Editing a nanobody against the arginine repressor

The target is a bacterial arginine repressor.

Target sequence: MCFYAHSYIFIQSDRRSSVLRSRRLALLAQLLGEHRYSSQEELVRALARTGAAVTQATLSRDLRSLGVGKRPDASGHPVYELPGPAIESLDRERQMLDLKTFVNEVRVAQNLVVVKTPPGHGSAVARAIDLMDFTGAVGSVAGDDTVLVVTEDLSAARRFRRRLDGIAGSLAGSAK

Starting nanobody, numbered sequentially rather than by an antibody scheme: EVQLVESGGGLVQAGGSLRLSCVASGITLSNNILAWYRQPPGNERDWVATIFQSLAFYADSVKGRFTVSRDNAKNTLYLQMNSLEPEDTATYYCWDLSREIWGQGTLVTVSS

Structure prediction before any mutation:
Amino acid sequence: MCFYAHSYIFIQSDRRSSVLRSRRLALLAQLLGEHRYSSQEELVRALARTGAAVTQATLSRDLRSLGVGKRPDASGHPVYELPGPAIESLDRERQMLDLKTFVNEVRVAQNLVVVKTPPGHGSAVARAIDLMDFTGAVGSVAGDDTVLVVTEDLSAARRFRRRLDGIAGSLAGSAK
Amino acid sequence: EVQLVESGGGLVQAGGSLRLSCVASGITLSNNILAWYRQPPGNERDWVATIFQSLAFYADSVKGRFTVSRDNAKNTLYLQMNSLEPEDTATYYCWDLSREIWGQGTLVTVSS
């Protein structure tokens, strides 16, 4: 499964330059995660090989946008390093898209939250729910079109449903 | 008529064990989501455990001491309670998600 092919599909509202920039930043993040680079020239060449040629000025702005800095490696040579918050931001974008796209209905029954999905999408929604890291969720299990979320009590179940409803936006779900 | 009937409650000393049963009639429990709740005297009903297929989830207060299971051939849900403590004193109820029905409860009293 290609990591960035999934992470960068979207986005609404979008100006064409925003889409192109988002794709470029994804490629840059992937390169930084897979390889070591010590200069911007190396990164420019690597991006050009993927079809995303940029000037050093554009790359410098991109690195600032991702919060990329240099750290000495074991030999003392500075290398570019993608910070953990930028990785988390990309994961959250994928999480939000999956929840917006595949949550059909959310129902509360006691401390349980029952989430309906299209057939075949239960696992993707369950992964997105796990990334929410909701305090009060005890665990979840996915079927083909359903995710069961077990929470610690009814109050937690109701809070969880409200958060999902806010993300999905289009749920006409019956709250209990 | 659909009914859930709990049994197996009683008086037990701290550190002891009990096994509760919940027998269903009028409904098949297989592949359903089933749970145990308890209501301590003078308090709200609290979640204890949930089971779906072979997966079980437990409240932190009972994890490691209680085990939920079911026997589909007997249409029965079980709660094995070990290392009982006085705070486990409560009426215990089984519950089924598909019909959202409760049993009548079985009283467990744990003495110090």
């Amino acid at each position: 499964m290609c990591f960035y092919a999934h992470s960068y599909i979207f986005i609404q509202s979008d100006r064409r330059s925003s889409v192109l920039r988002s794709r470029r930043l994804a490629l840059l993040a992937q390169l930084l995660g897979e390889h070591r680079y010590s200069s911007q020239e190396e990164l420019v060449r690597a991006l050009a090989r993927t079809g995303a040629a940029v000037t050093q000025a554009t790359l410098s702005r991109d690195l600032r946008s991702l919060g990329v800095g240099k750290r000495p490696d074991a030999s003392g040579h500075p290398v570019y390093e993608l910070p953990g918050p930028a990785i988390e931001s990309l994961d959250r974008e994928r999480q939000m898209l999956d929840l917006k796209t595949f949550v059909n209905e959310v129902r509360v029954a006691q401390n349980l939250v029952v989430v309906k999905t299209p057939p075949g999408h239960g696992s993707a929604v369950a992964r997105a729910i796990d990334l929410m890291d909701f305090t009060g969720a005890v665990g979840s299990v996915a079927g083909d079109d359903t995710v069961l979320v077990v929470t610690e009590d009814l109050s937690a179940a109701r809070r969880f449903r409200r958060r999902l409803d806010g993300i999905a936006g289009s749920l006409a779900g019956s709250a209990k | 008529e659909v009914q859930l009937v709990e049994s197996g409650g009683g008086l037990v000393q701290a550190g002891g064990s009990l096994r509760l049963s919940c027998v269903a009639s009028g409904i098949t429990l297989s592949n359903n989501i089933l749970a145990w709740y308890r209501q301590p005297p003078g308090n709200e009903r609290d979640w204890v455990a949930t089971i779906f297929q072979s997966l079980a989830f437990y409240a932190d207060s009972v994890k490691g001491r209680f085990t939920v299971s079911r026997d589909n051939a007997k249409n029965t849900l079980y709660l094995q309670m070990n290392s009982l403590e006085p705070e486990d004193t409560a009426t215990y109820y089984c519950w089924d998600l598909s019909r959202e029905i409760w049993g009548q409860g079985t009283l467990v009293t744990v003495s110090s």

All structures and binding outcomes here are computed, not measured.

The first mutant changes Phe57 to Ser in CDR2 and Leu97 to Asn in CDR3. Predicted binding is far weaker than for the parent, meaning the best design so far. Phe57 lies against target Val138, Gly139 and Val150, while Leu97 only grazes the target. The mutant cannot be placed reliably. Losing hydrophobic surface may be responsible, but the edits cannot be separated.

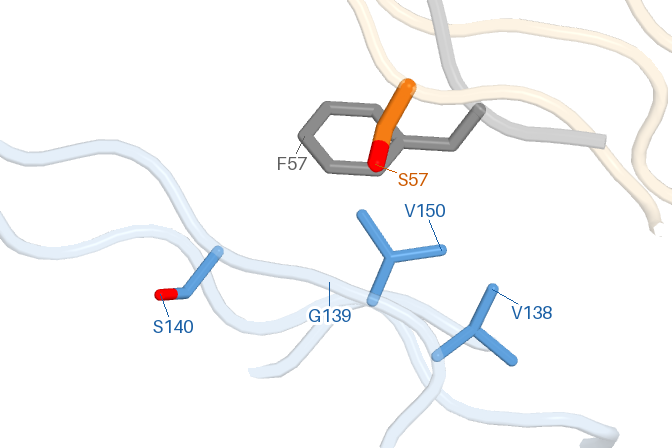
Phe57 to Ser beside target Val138, Gly139 and Val150, with the old side chain gray, the new orange and target residues blue. Here and below, any dashes link polar atoms that lie close in one sampled model; the text goes by what most predictions agree on, which may be fewer bonds.

Phe52 to Trp with Leu55 to Ile, both in CDR2, is a predicted gain for binding. Phe52 packs only against target Val141, whereas the larger indole also reaches Ala142, Thr146 and Leu148, plausibly burying more surface. Position 55 keeps its contact with target Val141. Binder Thr50 gains target Leu112, and binder Phe57 gains target Ser140 and Val141. Both edits are carried forward.

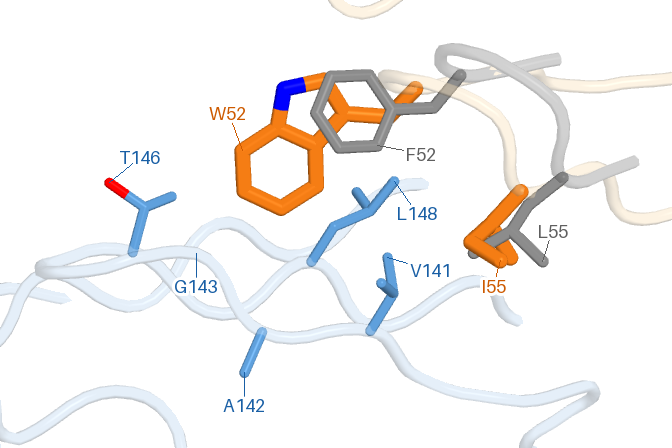
Phe52 to Trp and Leu55 to Ile beside target Val141, Ala142, Thr146 and Leu148.

With Trp95 to Gln and Leu97 to Tyr in CDR3, the binder is predicted to fall far short of the parent. In the parent, Trp95 covers target Ala109, Gln110 and Leu112, and Leu97 meets target Ala109, Leu112 and Val114. No dependable pose emerges, perhaps because this largely nonpolar patch suits the more polar replacements poorly.

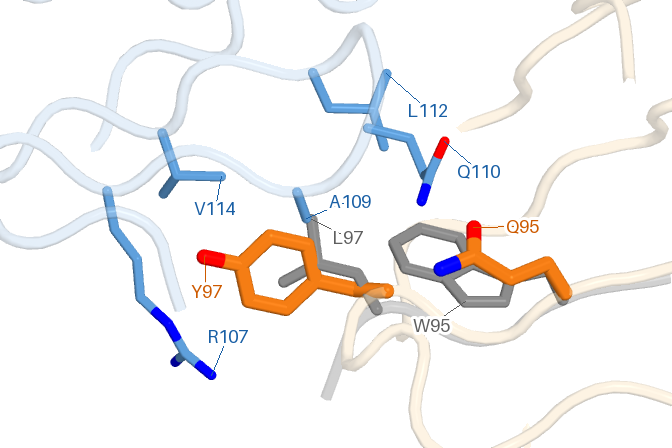
Trp95 to Gln and Leu97 to Tyr beside target Ala109, Gln110, Leu112 and Val114.

With Phe57 to Asp, the modelled complex seems much more loosely bound. The parent's ring spans the target strand from Val138 to Val141 and touches Val150. The mutant's placement is uncertain, but a short carboxylate would probably cover less of this surface and be costly to bury.

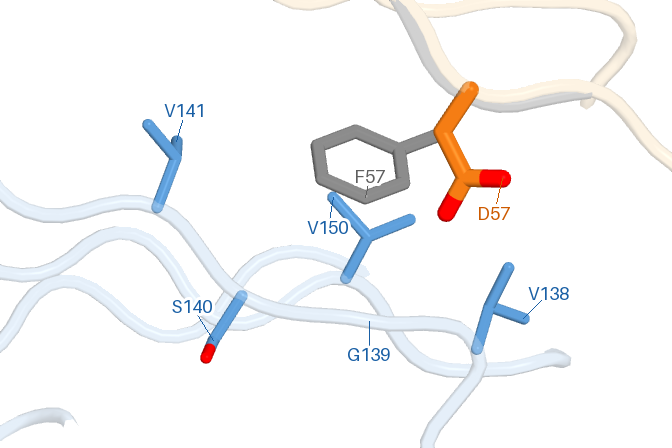
Phe57 to Asp, overlaid on the parent's pose, beside target Val138, Val141 and Val150.

Leu97 to Val: predicted binding deteriorates sharply. Valine makes a backbone hydrogen bond to target Arg107 but gives up packing against Ala109, Leu112 and Val114. The shorter side chain apparently lacks the reach, and the new bond does not compensate.

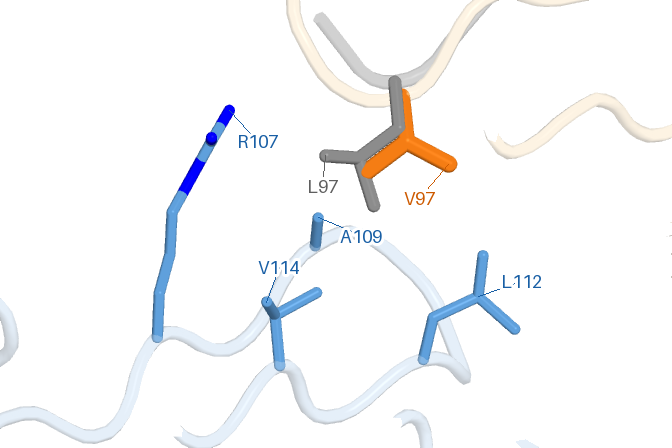
Leu97 to Val beside target Arg107, Ala109, Leu112 and Val114.

Computed binding strength for Thr50 to Ser with Phe57 to Leu, both in CDR2, is far below the parent's. Thr50 normally rests on target Leu112 and Val150, the latter shared with binder Phe57. Both replacements are smaller and could leave gaps, although there is no trustworthy pose to confirm this.

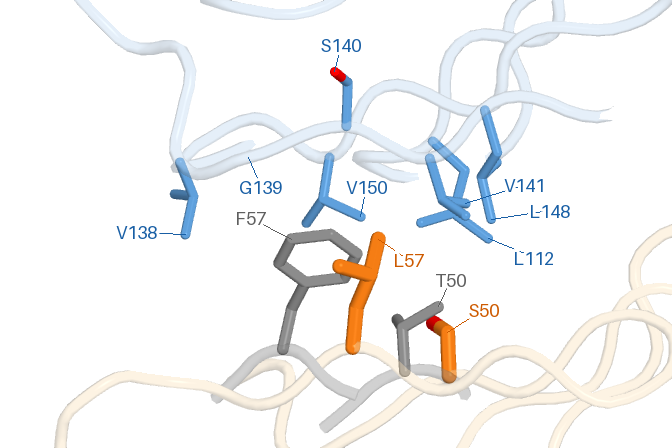
Thr50 to Ser and Phe57 to Leu beside target Leu112, Val141 and Val150.

Ile33 to Met, in CDR1, is a large predicted loss. Isoleucine sits against target Leu148, and the mutant has no well-defined binding position. Since methionine is also hydrophobic, the branched, less flexible shape of isoleucine may be what matters.

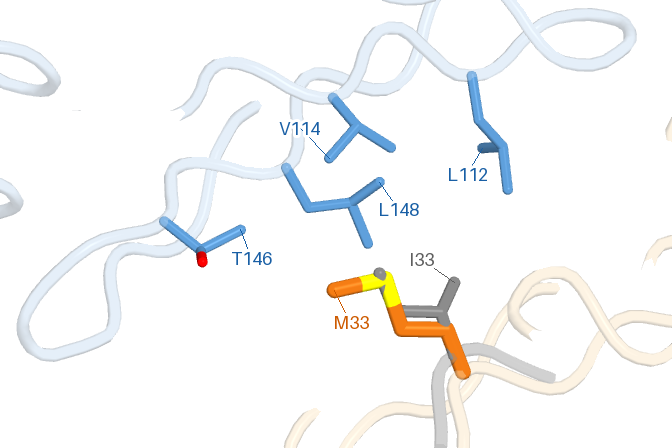
Ile33 to Met beside target Leu112 and Leu148.

With Trp52 to Leu and Trp95 to Asn, the binder is expected to underperform the parent badly. The edits remove one ring from around target Val141 and Leu148 and another from around target Ala109 and Leu112. No reliable complex results, and either loss of broad packing could be the cause.

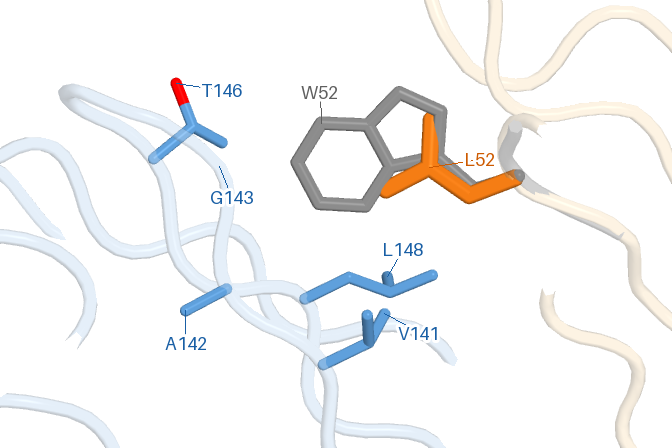
Trp52 to Leu, overlaid on the parent's pose, beside target Val141, Thr146 and Leu148.

With Tyr58 to Phe in CDR2 and Leu97 to Val, the predicted complex seems more loosely bound. Tyr58 only brushes target Val138, and phenylalanine makes no lasting contact. Val97 merely skims the patch that leucine packs against, consistent with its poor showing alone.

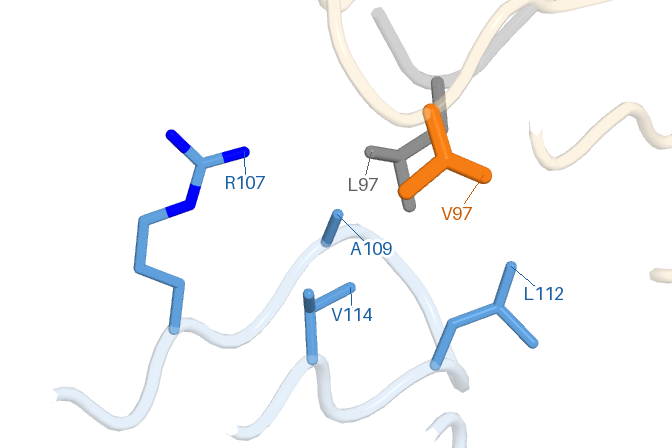
Leu97 to Val beside target Ala109, Leu112 and Val114.

Phe57 to Tyr with Trp95 to Glu: modelled binding falls steeply. The mutant cannot be positioned with confidence. Tyrosine adds a hydroxyl to a ring lying among target valines, and glutamate brings charge to the position facing target Ala109 and Leu112. Either group might be hard to bury.

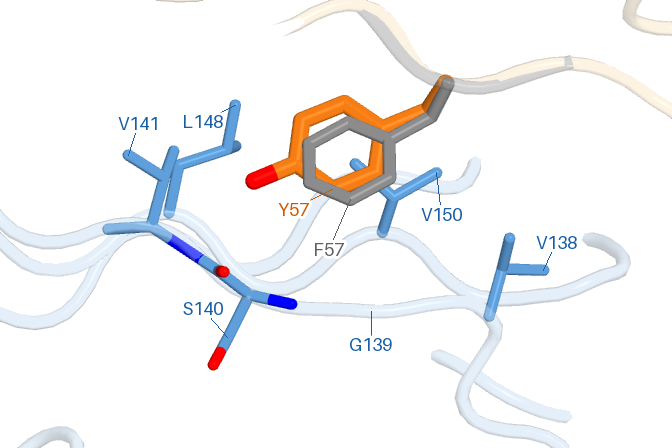
Phe57 to Tyr, overlaid on the parent's pose, beside target Val138, Val141 and Val150.

Predicted binding for Gln53 to Asn in CDR2 with Glu100 to Ile in CDR3 is much weaker than the parent's. Gln53 hardly reaches target Ala142, but Glu100 forms a salt bridge with target Arg107. Losing that charge pair is the likelier explanation, though the edits come together and the pose is unresolved.

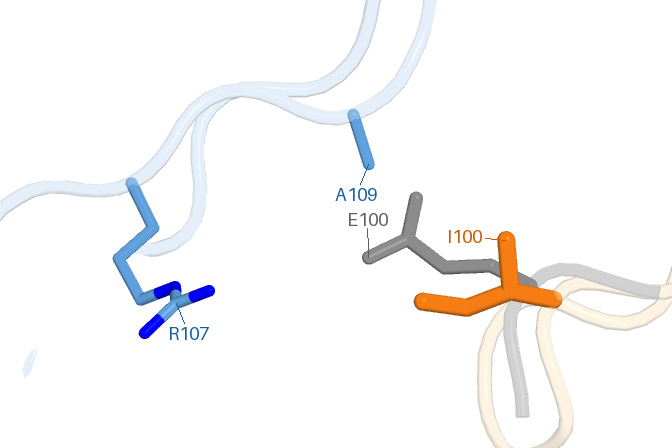
Glu100 to Ile beside target Arg107 and Ala109.

Thr50 to Glu with Leu97 to Phe is a heavy loss for computed binding. Both parent residues touch target Leu112, and the mutant finds no convincing pose. A carboxylate near target Leu112 and Val150 could be unfavorable, but this pair alone cannot reveal what the phenylalanine contributes.

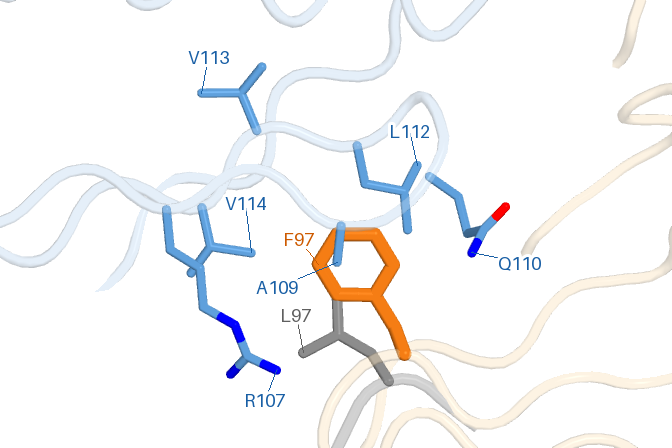
Leu97 to Phe, overlaid on the parent's pose, beside target Ala109, Leu112 and Val114.

With Tyr58 to Trp and Leu97 to Val, the binder is predicted to underperform the parent. Even tryptophan only grazes target Val138. Val97 again bonds through its backbone to target Arg107 without packing, and binder Trp95 loses target Leu112. The contacts do not explain why both mutants edited at position 58 suffer less than the one with Val97 alone.

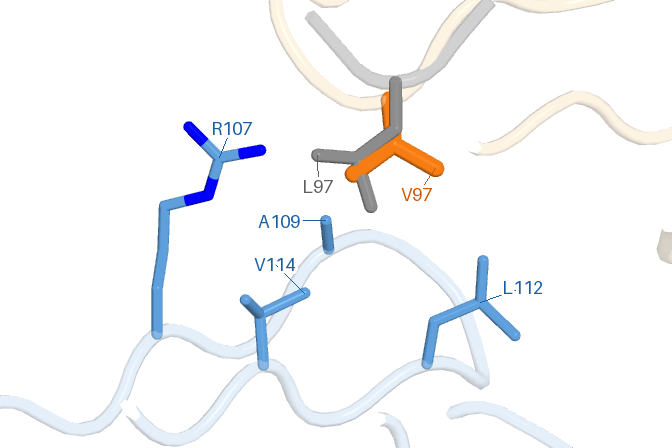
Leu97 to Val beside target Arg107, Leu112 and Val114.

With Thr50 to Ile, the modelled complex seems more tightly bound. Isoleucine meets the same target residues, Leu112 and Val150, but has no hydroxyl and probably matches their hydrocarbon surfaces better. Binder framework residue Trp47 gains a hydrogen bond to the backbone of target Glu152, while Phe57 loses target Val138 and Leu97 loses target Leu112. This mutant becomes the parent.

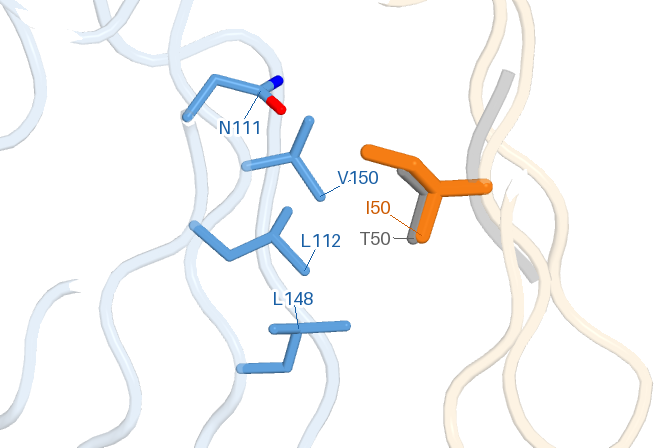
Thr50 to Ile beside target Leu112 and Val150.

Ile33 to Asp with Ile50 to Leu: predicted binding drops far below the parent's. No pose is secure. Aspartate would put charge against target Leu148, while leucine alters the branching against target Leu112 and Val150. The earlier sensitivity of position 33 makes aspartate a suspect without clearing leucine.

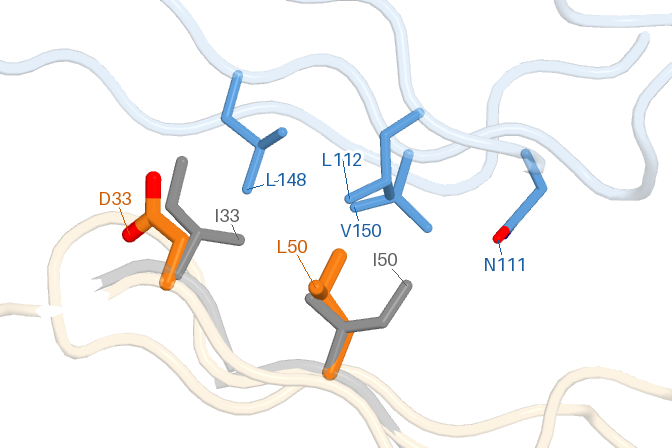
Ile33 to Asp and Ile50 to Leu, overlaid on the parent's pose, beside target Leu112, Leu148 and Val150.

Computed binding strength for Trp52 to Ile with Gln53 to Asn seems about level with the parent's. Ile52 keeps target Val141 and Leu148 but loses Ala142, Gly143 and Thr146, and Asn53 remains peripheral. Binder Leu97 gains target Leu112 and Leu148, while Ile50 loses target Val150 and Phe57 loses target Ser140. These shifts may cancel out, and the parent is retained.

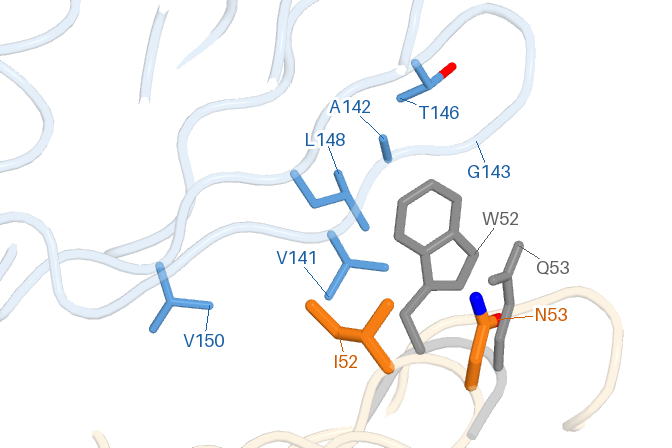
Trp52 to Ile and Gln53 to Asn beside target Val141, Ala142 and Leu148.

Asn32 to Arg in CDR1 with Leu97 to Phe is a predicted gain. Position 32 has no stable target contact before or after. Leu97 packs only against target Val114 in this parent, whereas phenylalanine also covers Arg107, Ala109 and Leu112. Binder Phe97 and Ser98 both gain backbone hydrogen bonds to target Arg107, and binder Glu100 now touches target Ala109. The contacts point to phenylalanine, although no mutant isolates it, and suggest that Glu50 was the problem in its earlier pairing. Both edits are kept.

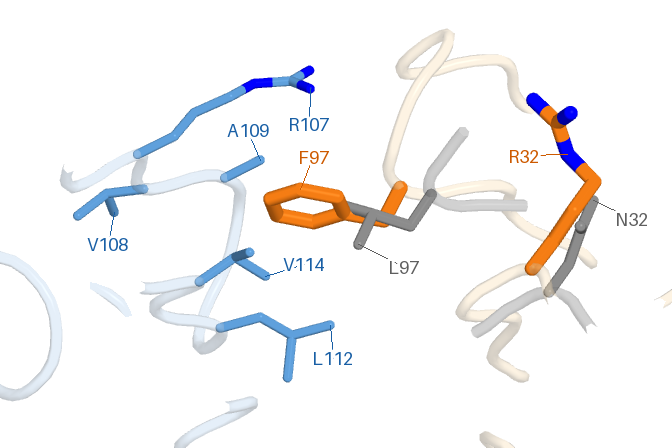
Asn32 to Arg and Leu97 to Phe, with target Arg107, Ala109, Leu112 and Val114.

This last mutant is the best overall, carrying Arg32, Ile50, Trp52, Ile55 and Phe97. It is predicted to bind far better than the start, with a confidently modelled interface.

Final sequence: EVQLVESGGGLVQAGGSLRLSCVASGITLSNRILAWYRQPPGNERDWVAIIWQSIAFYADSVKGRFTVSRDNAKNTLYLQMNSLEPEDTATYYCWDFSREIWGQGTLVTVSS

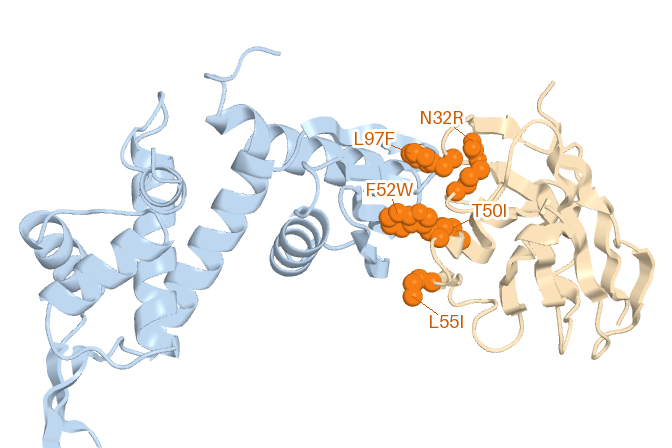
The final complex, with the target pale blue, the binder pale orange and side chains that differ from the start as orange spheres.

The predictions favor a binder that covers the target's nonpolar strands with well-fitted hydrophobic side chains. That means Ile33 against target Leu148, Ile50 against target Leu112 and Val150, and Phe57 along target Gly139 to Val141. Binder positions 52 and 55 suit hydrophobic residues over target Val141, with either tryptophan or isoleucine appearing workable at 52. In CDR3, Trp95 and Phe97 are favored over target Ala109 and Leu112.

The favored polar contacts are Glu100 and the CDR3 backbone with target Arg107, and framework Tyr37 and Trp47 with target Asn111 and Glu152, respectively. Those framework residues, like Trp102 against target Gln110, are untested by edits. The predictions discourage valine at 97, methionine at 33 and aspartate at 57. On the weaker evidence of paired edits, they also discourage removing the charge at 100 or placing small polar or charged residues at the hydrophobic positions.